# A nanobody on a charged helical face: side chains at the HEPN domain surface

One isoleucine stands out on this face of the target. It is the only purely aliphatic side chain at a site otherwise made of lysines, arginines, aspartates, histidines, polar residues and a few aromatics. A binder here has to cover that greasy patch while answering the charges around it.

The target is a HEPN domain-containing protein from Bacteroides fragilis, and the binder is a nanobody. All the structures and binding outcomes below were computed by a model; none was measured. Numbering is sequential along each chain and does not follow an antibody scheme.

Target sequence: MDKLKDKSDLNISAAEFMLEKNMYCSVCHPAYYSCLQLMKYYIKNKLDIDYEKQATDTSSTYHGDSHRYIITIIRQKLKESINKEVARVFDSQIKDLKNWRITSDYSHEDVNRDQCIDAIRIAKEIRKTITNNIKKQ

Starting nanobody: EVQLVESGGGLVQTGDSLRLSCAASGSTDNIDFMAWFRQAPGKQRELVARVQDDGRIYYADFAKVRFTISRDTAKQTVYLQMSSLRPEDTAVYYCAVAYRDKLYWGQGTQVTVSS

The two are predicted to dock like this:
């Protein structure tokens, strides 16, 4: 059973729940991973690279950097299938969200409510970009 | 693995300037950002500033006016220029590098600002 899509959906809901409970340091992590998991699922189900192949490619070509592998595959597909501007916007958005996640894991004071609202908005925009634009072929 | 070596800390007086530096070595391809954090006694470690791989810079509110972060990509070195130092800037300052979705830390350098 492929549950990665369900985990992705749960994570965006968890981010919203943490915001509602004023747990700001706990928002960016699920917001980011909701995007990463959705991308990984789409790489399998739209680009026909199963999870074992993804792991092998990550180990051999990306030296174990699975996040960079996943993001790069999606960015390249957006560039090829849509245009450079959509790919550039995606790259900027996922980079910001990733860096917010890394920072929030180590410092509570750098994540306020407005940043959490932005993190969720950007995560939802990324998720929509993926679902609308990553197709077979 | 990333190894970080900070330098430049010390004891200074209110109003002084100080420049911290941090050299990264080891596995340094595709660094996501380099940053400075600080930890005052009894407080949590907090971000001071970061410089991203695309050149964008973020400062904490307390640092925006008085501190400047910069990066020498050829040397894989990050700097923090601190001006108009105040006693409340007294802290251990940590260099940090985001690599492979994790944060790597230096040993820290003490900055003490006396009145």

The isoleucine is I102 of the target. In the starting model, the binder's F33 (CDR1), A98 and L103 (both CDR3) pack against it, and F33 also touches target N99. Charge pairs surround this core: binder D32 with target K98, D53 with K95, R56 with D96, and R100 with D65. Binder R50 and Q52 hydrogen-bond to target T103 and N99, D101 to H67, and N30 rests on R68. Each mutant below is compared with the running best at that point.

## R100K + L103M

This CDR3 double mutant was predicted to bind about as well as the starting design, which remained the running best. R100 had hydrogen-bonded to the backbone of target H63, packed on H63 and D65, and paired with D65's charge. K100 kept the backbone hydrogen bond and the packing on D65. L103 had covered I102 and Y106, whereas M103 touched only Y106. The likely reason for the small effect is that both replacements preserve the general character of the side chain, one positive and one hydrophobic.

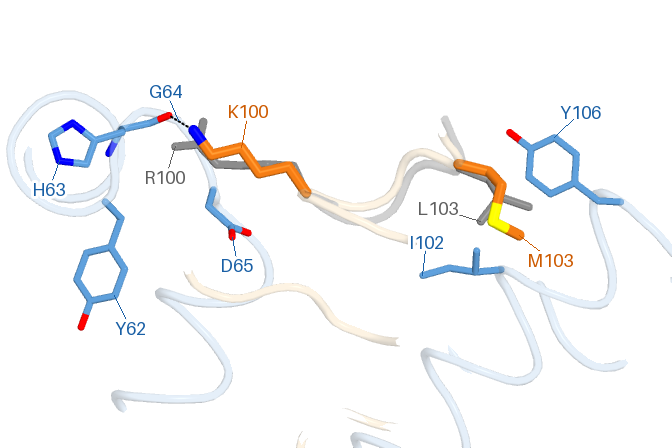
Close-up of R100K and L103M with target residues H63, D65, I102 and Y106; the old side chains are gray, the new ones orange and the target's residues blue. These views use one predicted model apiece and draw its polar contacts as dashes; the discussion ignores those that don't recur across predictions.

## D54Q

This CDR2 replacement was predicted to weaken binding, and it was not carried forward. D54 sat at the edge of the interface, with only a marginal approach to target K95, and Q54 was placed much the same way. Glutamine removes a negative charge near a lysine, but the contacts themselves do not explain the loss.

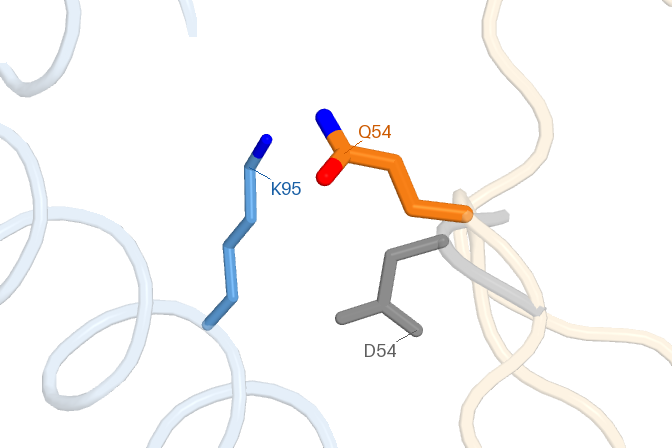
Close-up of D54Q beside target residue K95.

## D54N + L103K

The predicted binding of this mutant was level with the running best, which stayed unchanged. N54 packed on K95, where D54 had barely reached it. K103 gave up the contact with Y106 but still packed on I102, and its side chain hydrogen-bonded to the backbone of target I102, T103 and D105. Lysine's long hydrocarbon chain and charged end may have let it trade greasy contact for polar contact. Framework residues F37, Q44 and L47 also gained packing, on D110, E109 and W100.

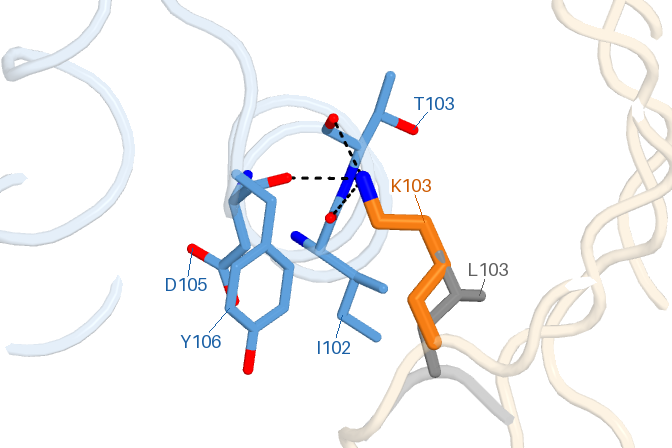
Close-up of L103K with target residues I102, T103, D105 and Y106.

## R56N + R100S

Binding was predicted to weaken here, and the running best held. In that design R56 (CDR2) formed a salt bridge with target D96, while R100 (CDR3) engaged H63 and D65. The model gave no trustworthy placement for the mutant, so its new contacts cannot be read. Both replacements are shorter and uncharged, which probably leaves two target aspartates without their partners; the shares of the two edits cannot be separated.

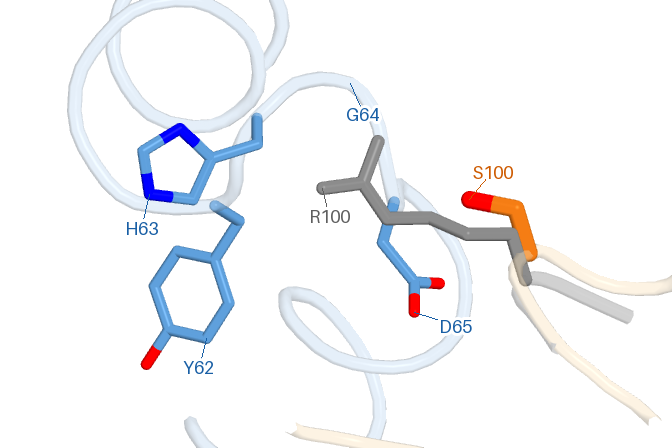
Close-up of R100S with target residues H63 and D65.

## F33I + A98W

This mutant was predicted to weaken binding greatly and was dropped. F33 had packed on N99 and I102, and the small A98 on I102 as well. With both replaced, the model could no longer position the nanobody reliably. Tryptophan is far bulkier than alanine, and isoleucine lacks phenylalanine's flat ring, so crowding and lost aromatic contact are both plausible causes. Nothing here isolates either one.

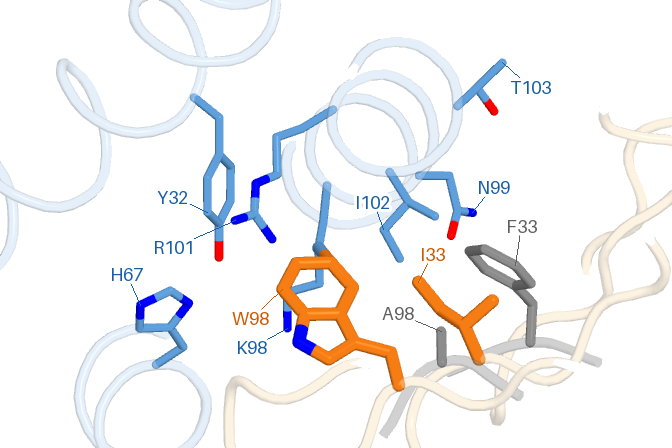
Close-up of F33I and A98W with target residues N99, I102 and T103.

## D101N

Swapping this CDR3 aspartate for asparagine left predicted binding about the same, and the running best did not change. D101 had hydrogen-bonded to target H67 and packed on it. N101 did both, and added a side-chain hydrogen bond to K98 and a backbone hydrogen bond to R101. Asparagine is nearly the same size and still polar, which probably explains why it was tolerated without the charge.

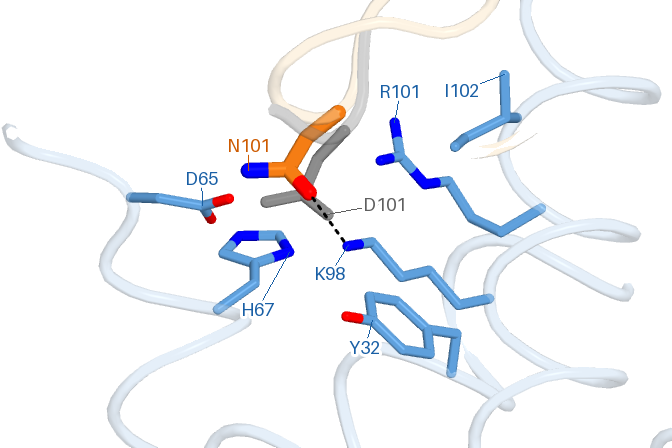
Close-up of D101N with target residues H67, K98 and R101.

## R50T

This CDR2 replacement was predicted to strengthen binding, and T50 entered the running best. R50 had hydrogen-bonded to target T103; T50 instead hydrogen-bonded to N99 and packed on it. Around it, D32 packed on K98, F33 on T103 and Q44 on H108, while Q52 lost its hydrogen bond to N99 and A98 its contact with I102. A smaller, uncharged side chain may simply fit better at this polar spot, next to the hydrophobic core.

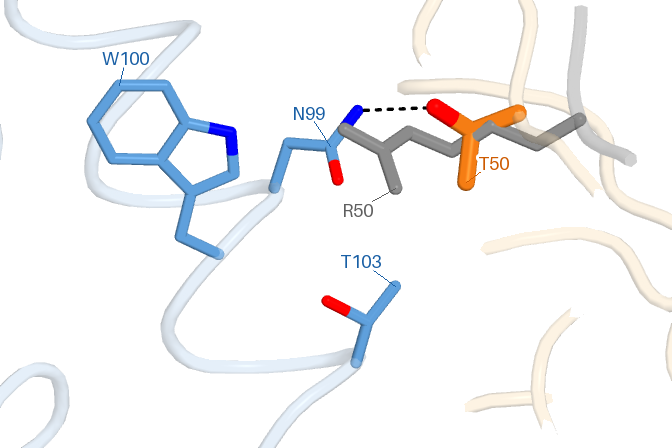
Close-up of R50T with target residues N99, W100 and T103.

## R56K + D101L

A large predicted weakening followed this pair, and neither replacement was kept. In the running best, R56 hydrogen-bonded to S92 and formed a salt bridge with D96. D101 hydrogen-bonded to H67 and paired with K98 and R101, despite lying near the like-charged D65. The mutant had no dependable pose. Leucine can offer neither charge nor hydrogen bonds to that basic group, a probable part of the damage, though R56K changed at the same time.

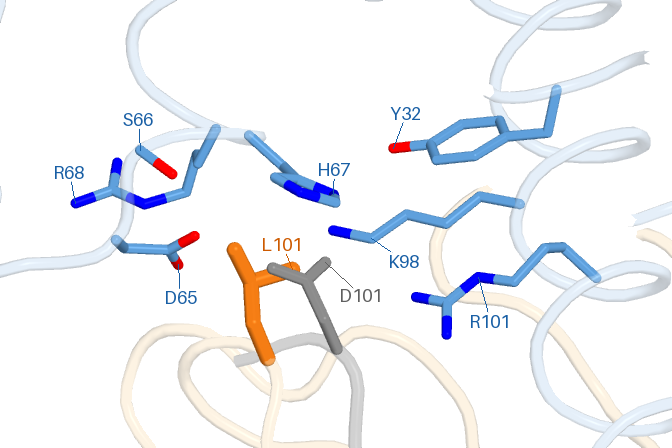
Close-up of D101L, laid onto the earlier design's pose, with target residues D65, H67, K98 and R101.

## D54L

This mutant was predicted to weaken binding, so D54 stayed. L54 found no stable partner on the target. Nearby, T50 lost its hydrogen bond and packing with N99, and D53 lost its salt bridge with K95; R56 packing on D96 and A98 packing on I102 were the only gains. The loss of D53's charge pair is a reasonable suspect.

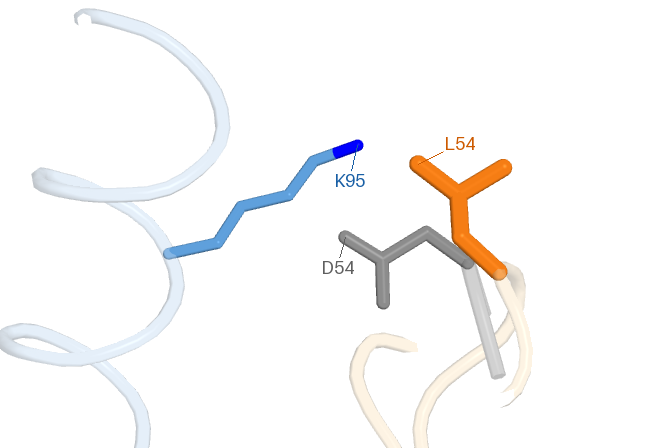
Close-up of D54L beside target residue K95.

## N30Y + R100H

Predicted to strengthen binding, this mutant became the running best, with both replacements carried forward. N30 (CDR1) had packed on R68 alone. Y30 packed on H63 as well as R68, and its backbone hydrogen-bonded to R68. H100 kept only the packing on D65, losing R100's contacts with H63, and D61 lost a hydrogen bond to N112. Tyrosine's larger aromatic surface is the likelier source of gain, but the two edits were never tested apart.

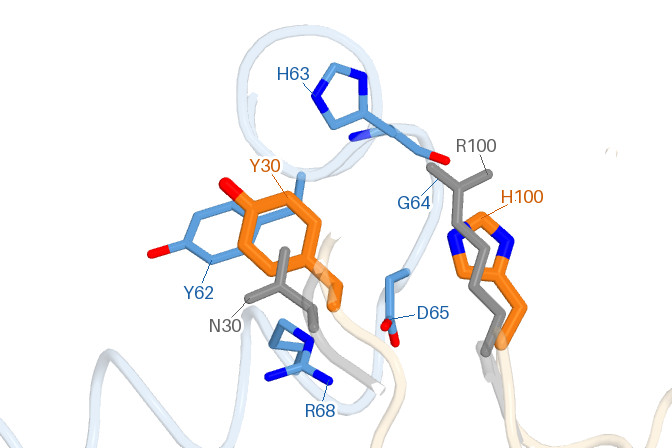
Close-up of N30Y and R100H with target residues H63, D65 and R68.

## R56L + Y58F

This CDR2 pair was predicted to weaken binding severely, and the running best was retained. R56 had packed on S92 and paired with D96, while Y58 hydrogen-bonded to target Q115. The mutant's placement was too uncertain to interpret. Leucine cannot answer an aspartate's charge, and phenylalanine lacks the tyrosine hydroxyl, so polar contacts were probably lost at both positions.

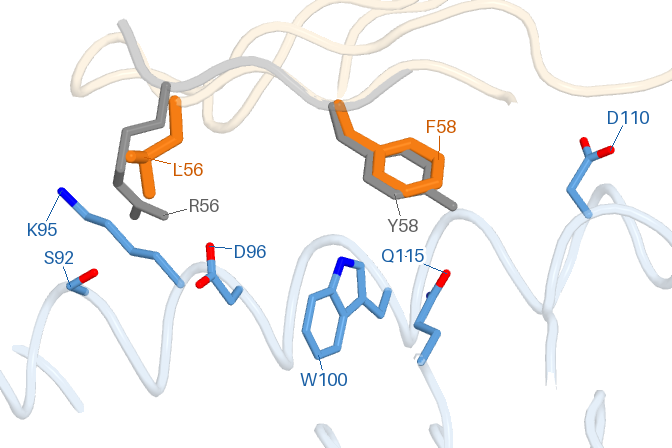
Close-up of R56L and Y58F, laid onto the earlier design's pose, with target residues S92, D96 and Q115.

## Y30E + R56Y

Another large weakening was predicted, and both residues were left as they were. Y30 had covered H63 and R68; R56 had served S92 and D96. On charge alone, a glutamate near R68 looks reasonable, yet no convincing pose emerged. Loss of the positive charge facing D96 may have outweighed any benefit from E30, but the pair does not settle the matter.

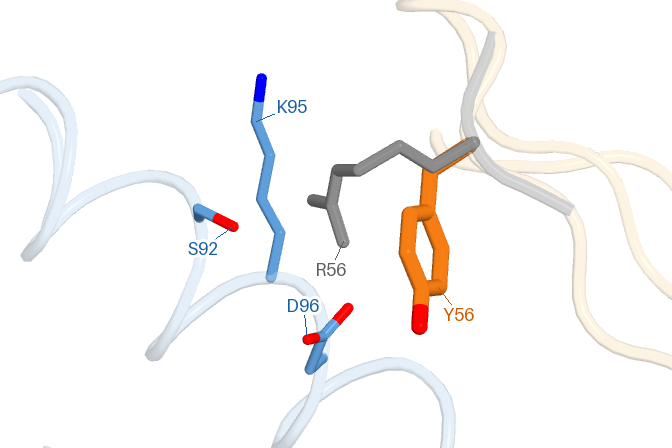
Close-up of R56Y, laid onto the earlier design's pose, with target residues S92, K95 and D96.

## D54L, now beside Y30 and H100

Tried again on the updated running best, this replacement was still predicted to weaken binding and was not adopted. L54 again had no lasting contact with the target. D53 once more lost its salt bridge with K95, consistent with the earlier suspicion. Q52 exchanged a hydrogen bond to D96 for one to the backbone of K95, and R56 shifted its packing from S92 to D96.

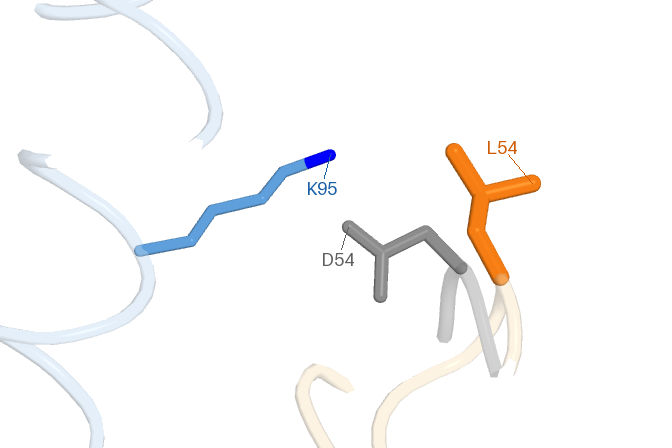
Close-up of D54L, in the updated design, beside target residue K95.

## Q52N

Predicted binding hardly moved, and Q52 remained in the running best. Q52 (CDR2) had packed on K95 and hydrogen-bonded to D96, while N52 hydrogen-bonded to N99 instead. The two side chains share the same polar group and differ in length, so one polar partner was probably exchanged for another at little cost.

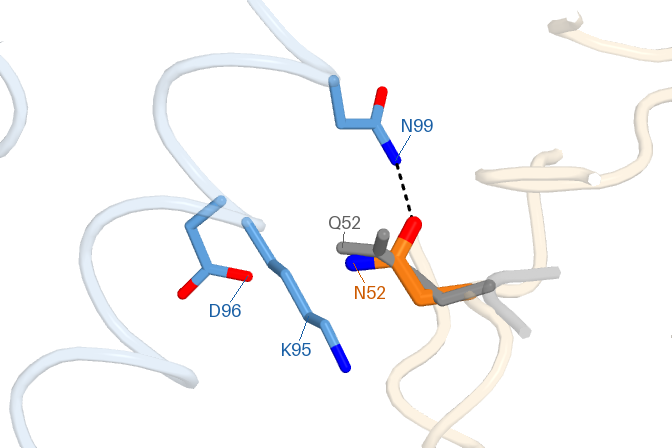
Close-up of Q52N with target residues K95, D96 and N99.

## F33Y + Y58N

This mutant was predicted to weaken binding by a wide margin, and it went no further. Y33 kept F33's packing on N99 and I102 and turned its contact with T103 into a hydrogen bond. N58 lost the hydrogen bond to Q115. Elsewhere, D29 gained a salt bridge with R68, but Y30 lost H63, F37 moved from Y106 to S107, and L47 lost T103. These mixed changes do not explain so large a drop.

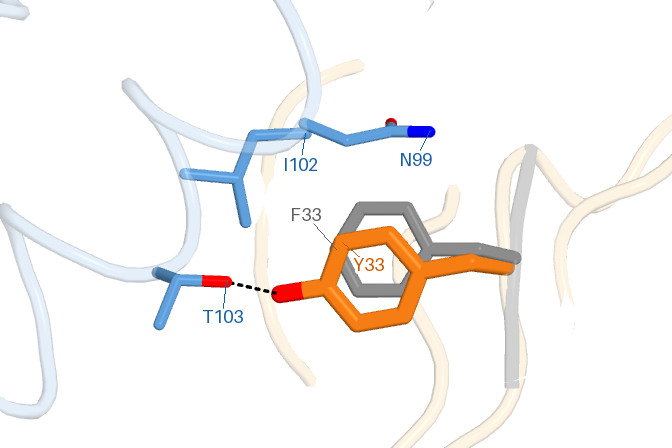
Close-up of F33Y with target residues N99, I102 and T103.

## D32S + F33A

The prediction was again a large weakening, and the running best was unchanged. D32 had formed salt bridges with target R68 and K98, and F33 had packed on N99, I102 and T103. The model did not find a credible arrangement for the mutant. Serine removes the charge and alanine most of the hydrophobic bulk, so both losses probably matter, in unknown proportion.

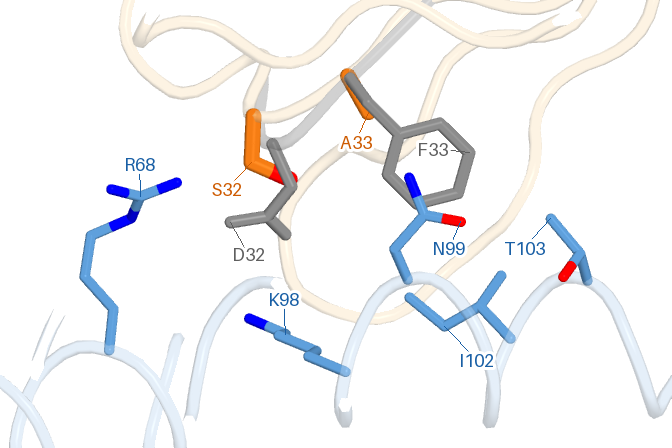
Close-up of D32S and F33A, laid onto the earlier design's pose, with target residues R68, K98, N99, I102 and T103.

## Y30M + Y58H

This mutant was predicted to strengthen binding, and M30 and H58 joined the running best. M30 kept the backbone hydrogen bond to R68 and the packing on it, but not the contact with H63. H58 came only marginally near Q115, losing Y58's hydrogen bond. Q52 gained a hydrogen bond to the backbone of K95, and L103 lost a backbone hydrogen bond to Y106. On balance, the listed contacts do not account for the improvement.

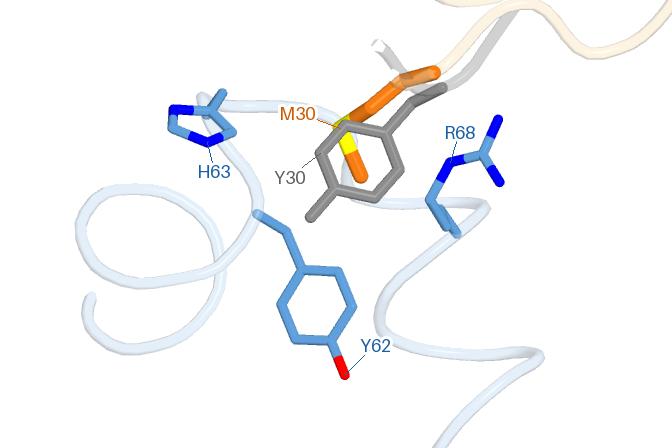
Close-up of Y30M with target residues H63 and R68.

## Q52N + D54L

Together these CDR2 replacements were predicted to strengthen binding, and both were carried forward. N52 made only slight contact with K95 and D96, giving up Q52's hydrogen bonds there and its packing on N99. L54, however, now packed on D91, S92 and K95. D53 and R56 gained packing on K95 and D96, while R56 lost a hydrogen bond to the backbone of S92. The shorter N52 may have made room for leucine to lie against its neighbors, though M30 and H58 were also new since D54L was last tried.

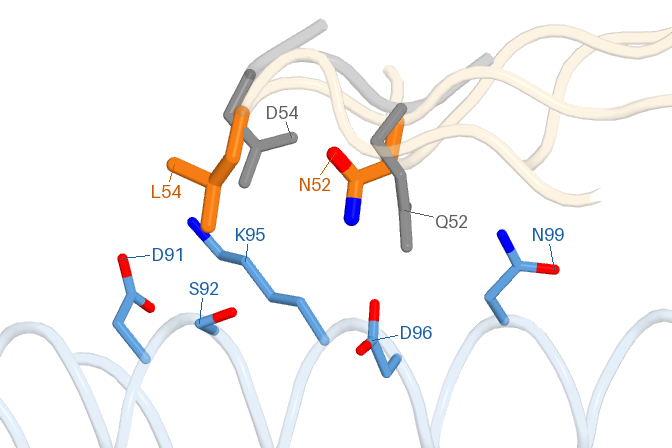
Close-up of Q52N and D54L with target residues D91, S92, K95, D96 and N99.

## The best design overall

The last mutant is the overall best, with a large predicted improvement over the starting design. It carries N30M, R50T, Q52N, D54L, Y58H and R100H.

Final nanobody: EVQLVESGGGLVQTGDSLRLSCAASGSTDMIDFMAWFRQAPGKQRELVATVNDLGRIHYADFAKVRFTISRDTAKQTVYLQMSSLRPEDTAVYYCAVAYHDKLYWGQGTQVTVSS

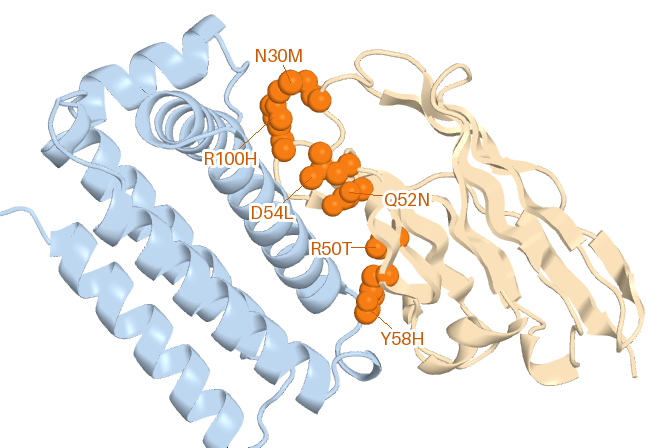
The whole final complex, with the target pale blue, the binder pale orange and the side chains that differ from the start as orange spheres.

## What this target wants from a binder

The predictions favor a hydrophobic center on I102, with the aromatic ring of F33 as its main piece. Isoleucine, tyrosine and alanine at 33 all came with large predicted losses, though always alongside another edit. L103 also covers I102 and Y106, but this position looks more forgiving: methionine and lysine, each in a pair, roughly held level. A98 is best kept small until a large residue is tested there alone.

Around that center, the predictions favor matched charges. Acidic D32 and D53 suit target K98, R68 and K95, and basic R56 suits D96. Every mutant that replaced R56 was predicted to be weaker, even with lysine, but none changed R56 by itself. At 101, a polar side chain that can reach H67 is favored; asparagine served about as well as aspartate, whereas leucine appeared in a pair that failed badly.

The edges allow more variety. Threonine at 50, tested alone, is the clearest single improvement. At 30, tyrosine and then methionine accompanied gains beside R68. Position 100 favors a polar side chain able to reach the backbone of H63, as H100 does in the final model. Position 58 is unresolved, since histidine came with a gain while phenylalanine and asparagine came with large losses.

Position 54 carries the broadest lesson. Leucine there was predicted to hurt twice, then to help once N52 was beside it in a changed design. The predictions favor judging a hydrophobic replacement by whether it finds a surface to cover without costing its neighbors their charge pairs. What to avoid, on this evidence, is stripping charge from D32 or R56, or trimming F33.